Engineer: The target is a fungal BolA-like protein.

Target sequence: MHTSVSATQEQQQDIVSQDTNPIQYSIQSKISTNLQPSIFKIYNDSHKHAHHAGLRGASNVTESHFRLTIVSDAFKGLGLPARHRLIYKLLDDEIKIHGVHALQLKTKTPDEWDREMSKEK

Starting minibinder: MVTEADLRDILEAVVPEKFREAFLRIARRDPERGEHIFNELMFFAARGRSPEQLRRLIARLLA

Predicted starting complex, target first:
């Protein structure tokens, strides 16, 4: 775990409060607690999609689109579809009640992540 | 990157047969777009959306 001397450091992207970004805060809390990831990156891409017709009339336009990179031993033995289903089960409220419209997932075991980083490409 | 087998599995679960090969061809030519298609279909399956929303998603992904 890296120190938080700078809360805006690359590996700890959007450090957010529950009051200003309740959905991202909830996602971060649930993933950390349930998957204990060695690497977890979360990006709020909602601003890139605010003009899209899919958000026309939506009540959630500021926390609607996220990209997650999750590296965890919990994915060992799980194929990619099973990893995605696990994440969707954990985040069911965010998806169905709180208006998360899109989740882009990169799910790796630490071994897979290390191999990807060794290729650098 | 998503494997073709994983993509085929979600296509069979969600997408009508007539569109499946088109998606597979796209993924073979453009693996990043193939991964995007996989993510969108997996998320669509998790949300349990209507047939109309599925038709719109398919049109968007094939464009």

Analyst: All structures and outcomes here come from comparing computed predictions, not from measurements.

Engineer: The binder's F38, in helix 3, rests against the target's L80, P81 and H84. What does F38M do?

Analyst: It makes binding less likely, by the model. No reliable placement emerges, so I can only infer that this patch prefers a rigid ring to flexible methionine.

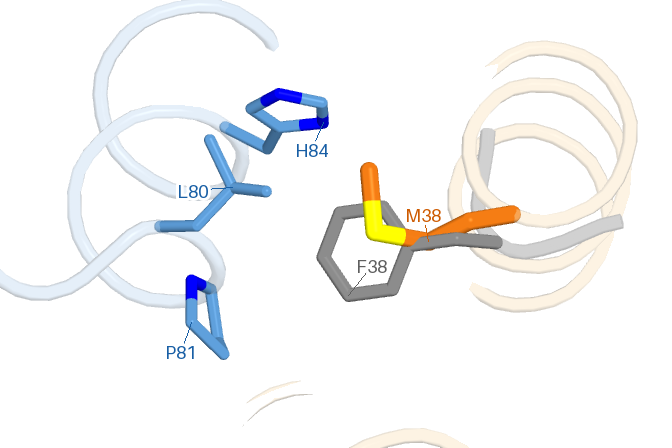
F38M is shown with the old side chain gray, the new one orange, and target residues L80, P81 and H84 blue. Dashes in these pictures mark polar contacts in a single prediction; the text follows the consensus of the predictions, so the two can differ.

Engineer: Next door, N39 hydrogen-bonds to the backbone of target L105. How about N39Y?

Analyst: This candidate is predicted to be less likely to bind, so the start remains the current lead. Its docking is uncertain; tyrosine may be too bulky to keep that bond.

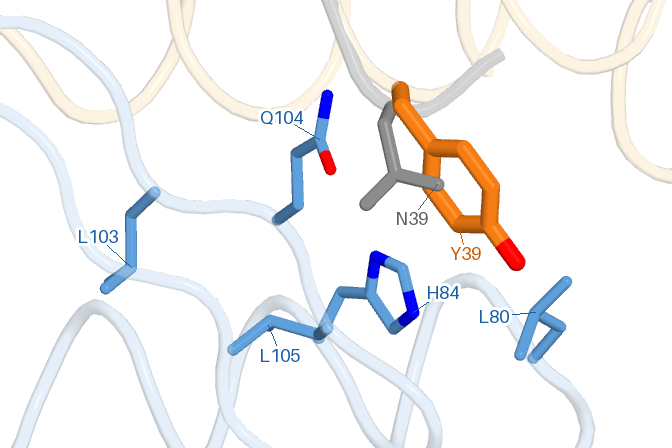
N39Y is shown with target residues L80, H84, L103, Q104 and L105.

Engineer: And N39Q, at that same contact with target L105?

Analyst: Predicted binding becomes more likely, and this is now the current lead. Q39 keeps the backbone bond and also lies against target H84, Q104 and L105. An extra methylene probably lets it cover more surface while still offering an amide.

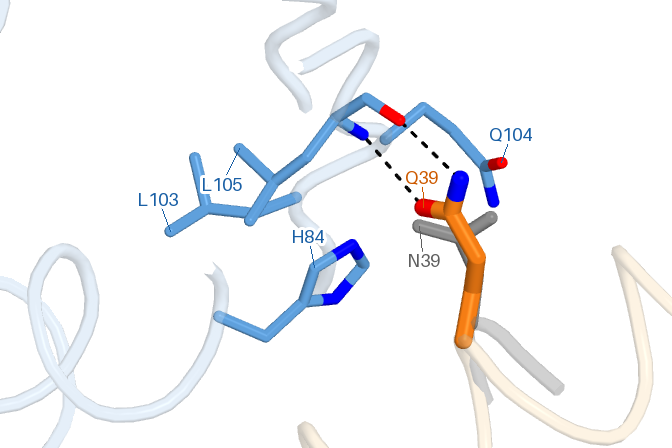
N39Q is shown with target residues H84, L103, Q104 and L105.

Engineer: In binder helix 1, D6 touches target P81. What happens with D6F?

Analyst: The model rates it less likely to bind than the current lead and finds no convincing arrangement. Aromatic rings often stack on proline, but there may be too little room here.

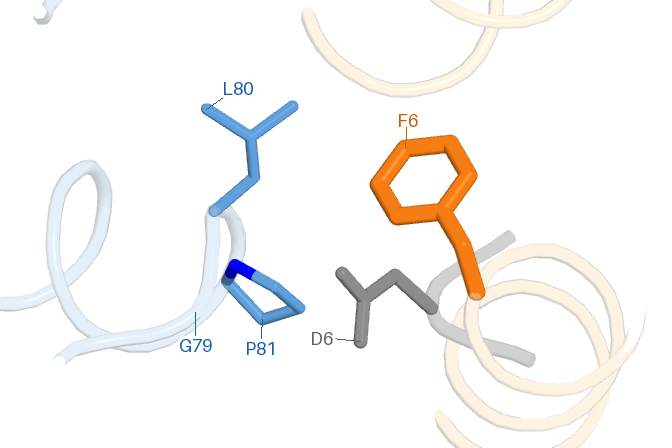
D6F is overlaid on the earlier design's pose, with target residues G79, L80 and P81.

Engineer: Take E32R/E35N/R47P, all in helix 3. E32 has no stable target contact, E35 grazes target L80, and R47 leans on target I95.

Analyst: The predicted chance of binding falls, and the complex is unresolved. Proline may distort the helix, since it lacks a backbone NH, but the loss cannot be assigned to any single mutation.

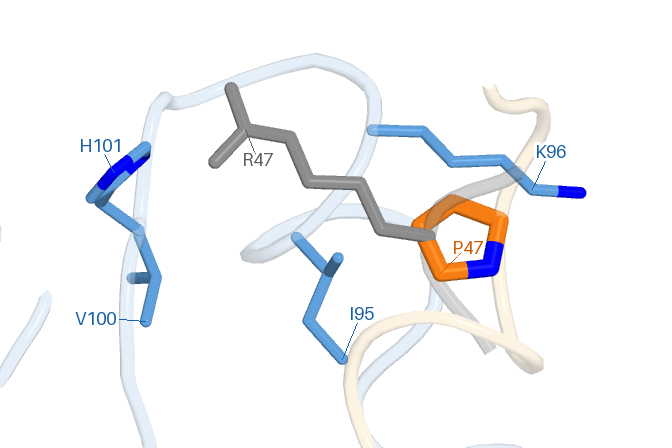
R47P is shown with target residues I95, K96, V100 and H101.

Engineer: F43, in helix 3, nestles among the target's Y88, I95, H101, A102 and L103. What about F43Y?

Analyst: Binding is less likely in the model. Y43 keeps those contacts and even adds a hydrogen bond to the backbone of target V100, so the contacts don't explain it. Perhaps stripping water from the hydroxyl costs more than the bond returns.

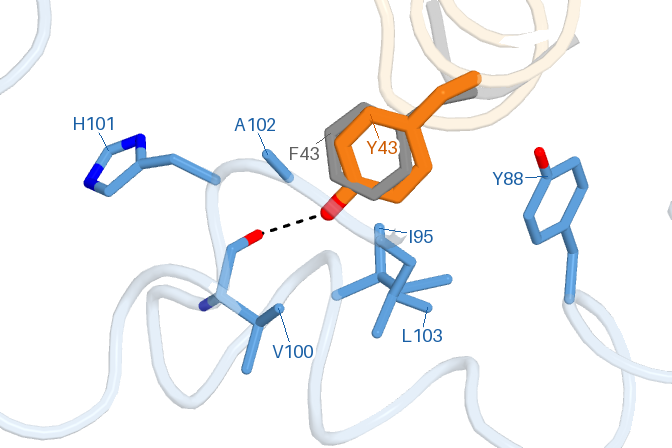
F43Y is shown with target residues Y88, I95, V100, H101, A102 and L103.

Engineer: H36, on the same helix, only brushes target Q104. How does H36Y fare?

Analyst: The prediction is essentially unchanged, so H36 stays. Tyrosine also just skims Q104, suggesting a peripheral position.

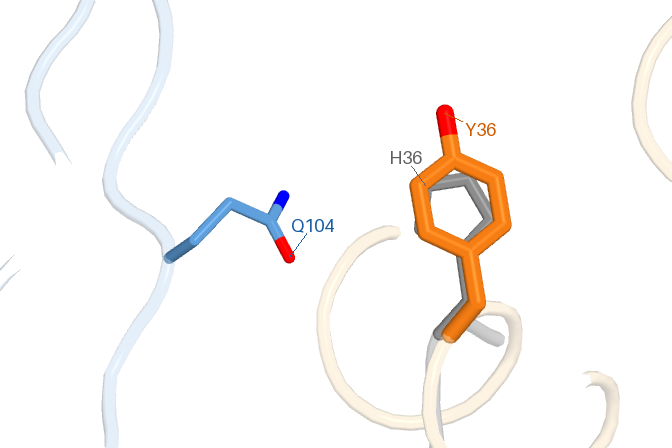
H36Y is shown with target residue Q104.

Engineer: A45, also in helix 3, makes no consistent contact with the target. What does A45E do?

Analyst: The candidate is far more likely to bind, by the model, and becomes the current lead. E45 forms a salt bridge with target R85. The binder's D9 now pairs with R85 too and meets target P81, while Q39 loses its packing against target H84 and Q104. Holding one arginine between acids from separate helices plausibly outweighs that loss.

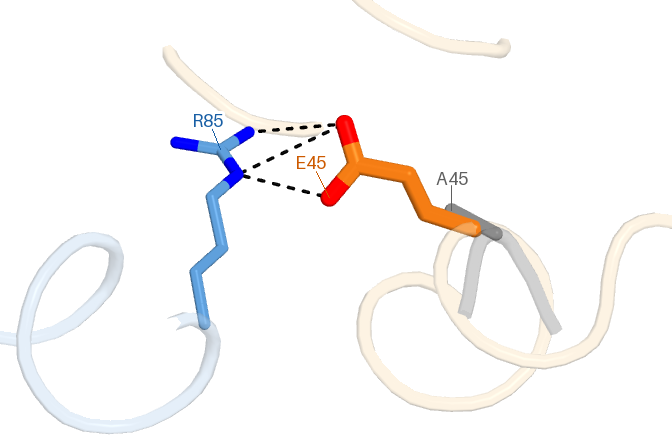
A45E is shown with target residue R85.

Engineer: Consider M1S/R49G/R56A. M1 and R49 sit in binder loops and R56 in helix 4, none in lasting contact with the target.

Analyst: Binding is predicted to be more likely, so all three join the current lead. S1 faintly touches target K108, G49 and A56 stay off the interface, and binder R47 stops packing against target H101. Those contacts hardly explain the gain. Removing positive charge might suit a site bearing R85, but no mutation is isolated.

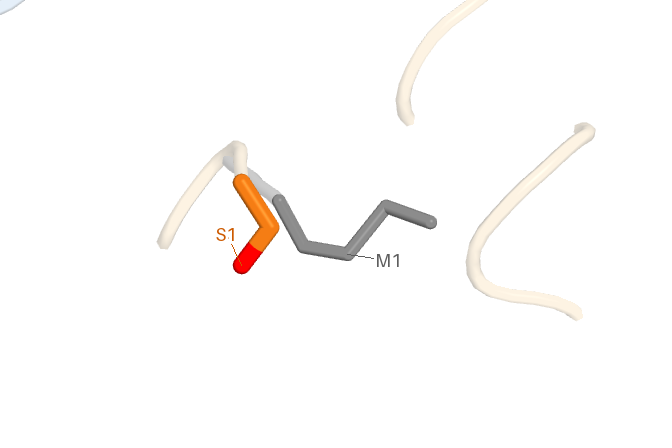
M1S is shown, with no target residue near enough to draw.

Engineer: What about D9E/P31G/R47I? D9, in helix 1, touches target P81 and pairs with R85. In helix 3, P31 has no regular target partner and R47 lies against target I95.

Analyst: It is about as likely to bind, by the model, and is not carried forward. E9 preserves the packing and salt bridge, G31 stays clear, and I47 just grazes target I95 and K96. Either acid seems acceptable at position 9, though opposing effects could be cancelling.

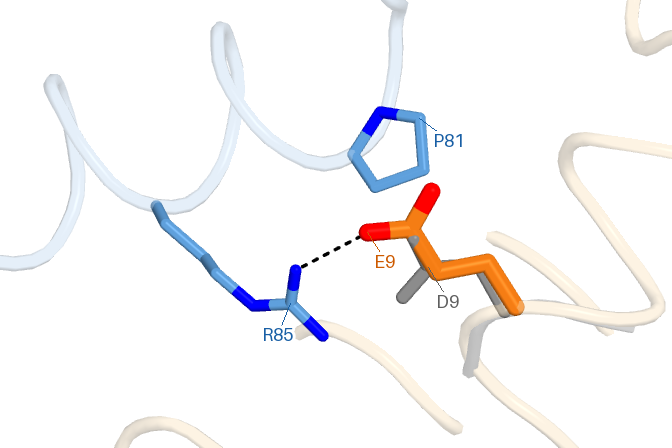
D9E is shown with target residues P81 and R85.

Engineer: And D9W alone, replacing that same partner of target P81 and R85?

Analyst: That lowers the predicted likelihood of binding. Tryptophan lies against both residues but cannot form the salt bridge, which suggests that charge matters more here than bulk.

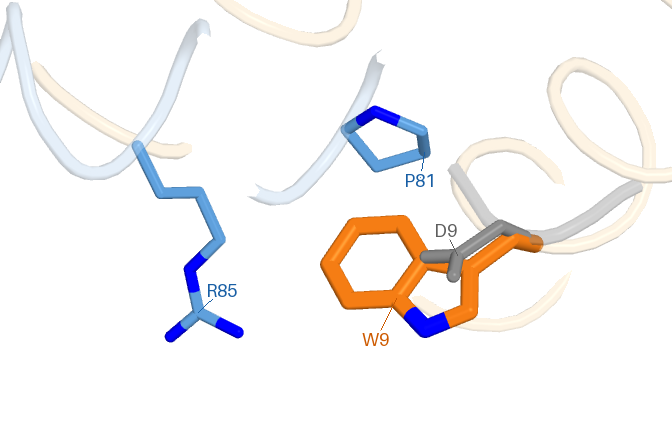
D9W is shown with target residues P81 and R85.

Engineer: Back to F43, surrounded by target Y88, I95, H101, A102 and L103. What does F43L give?

Analyst: The model sees little difference, and F43 stays. Leucine keeps target Y88, I95 and A102 but loses H101 and L103. Meanwhile, binder V2 meets target L80, and binder R47 hydrogen-bonds to the backbone of target H101. These gains may compensate for the smaller hydrophobic side chain.

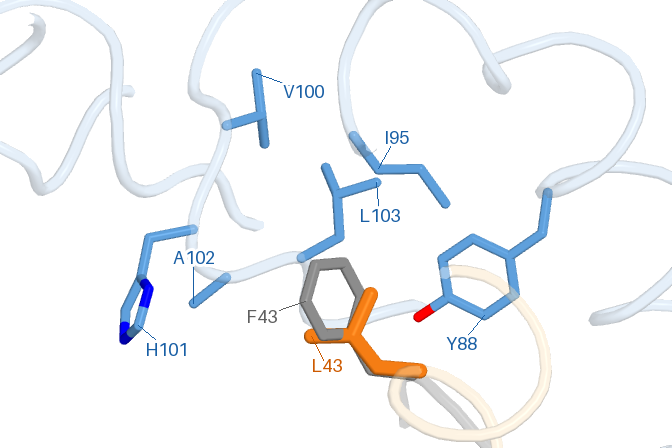
F43L is shown with target residues Y88, I95, V100, H101, A102 and L103.

Engineer: How about A27K/R29E/S50T? A27 and R29 are in helix 2 and S50 is in a loop, all without sustained target contact.

Analyst: Predicted binding stays about level, so the current lead stands. The replacements don't engage the target either, which is probably why.

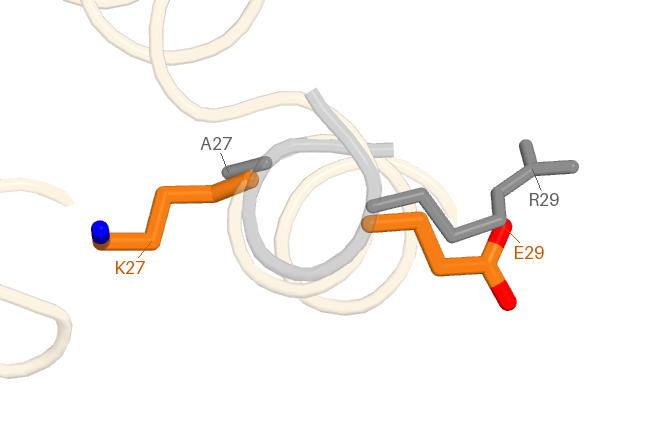
A27K and R29E are shown, with no target residue near enough to draw.

Engineer: Now D6L/Q39Y/F43H. On the target, D6 touches P81, Q39 meets Q104 and bonds to the L105 backbone, and F43 sits among Y88, I95, H101, A102 and L103.

Analyst: By the model, this candidate is far less likely to bind, and it has no dependable placement. Tyrosine at 39 already fared poorly alone, and histidine puts a polar ring in a largely hydrophobic pocket. Both are plausible causes, but the three effects cannot be separated.

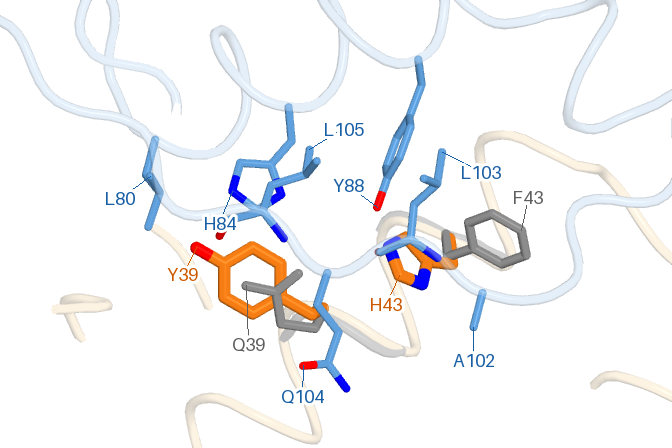
F43H and Q39Y are overlaid on the earlier design's pose, with target residues L80, H84, Y88, A102, L103, Q104 and L105.

Engineer: What does D6T do at that contact with target P81?

Analyst: It leaves the computed chance of binding about the same, so D6 is retained. T6 reaches target L80 as well as P81. A small side chain apparently fits, though the added contact brings no clear benefit.

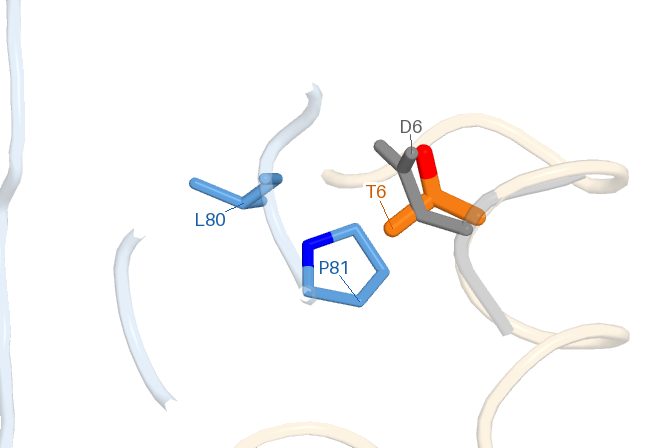
D6T is shown with target residues L80 and P81.

Engineer: And I10Q/F38Q/M42W? I10, in helix 1, brushes target R85. In helix 3, F38 covers target L80, P81 and H84, and M42 rests on target P81, H84 and R85.

Analyst: The predicted likelihood of binding drops sharply, leaving no trustworthy picture of the complex. Glutamine may give up hydrophobic packing at 38 or loosen the fold at 10, and tryptophan may crowd position 42. Their individual shares are unknown.

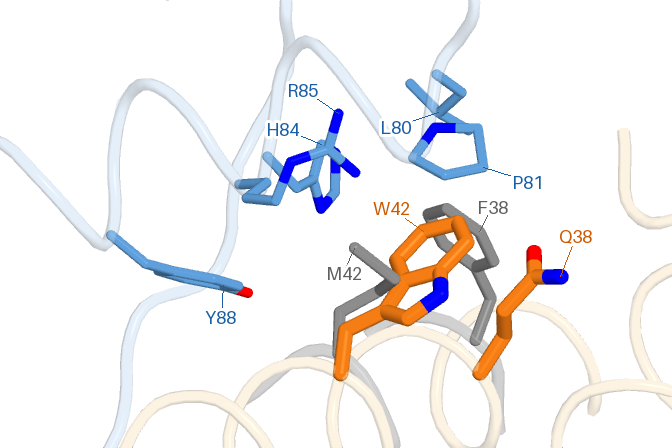
M42W and F38Q are shown with target residues L80, P81, H84, R85 and Y88.

Engineer: Which candidate is best overall?

Analyst: The one carrying M1S/N39Q/A45E/R49G/R56A. By the model, it is far more likely to bind than the start, and its interface is confidently predicted.

Final sequence: SVTEADLRDILEAVVPEKFREAFLRIARRDPERGEHIFQELMFFEARGGSPEQLRALIARLLA

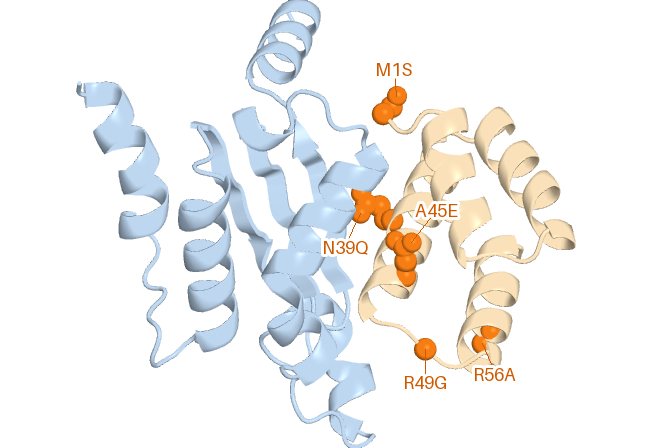
The whole final complex is shown with the target pale blue, the binder pale orange, and side chains that differ from the start as orange spheres.

Engineer: So what does this target want from a binder?

Analyst: The predictions favor an interface carried by binder helix 3, with a hydrophobic center. F38 and M42 cover the target's P81 and H84, while A46 and R47 rest on its Y88 and I95, respectively. Position 43 fills the pocket around target Y88, I95 and A102, where phenylalanine and leucine do about equally well.

Around that center, they favor specific polar partners: glutamine at 39 for the backbone of target L105, and glutamate at 45 with an acid at 9 for target R85. Position 6, beside target P81, suits a small residue such as aspartate or threonine.

They disfavor methionine at 38, tyrosine at 39 or 43, and large aromatics at 6 or 9. Proline at 47, glutamine at 10 or 38, tryptophan at 42 and histidine at 43 also warrant caution, although they appear only alongside other mutations.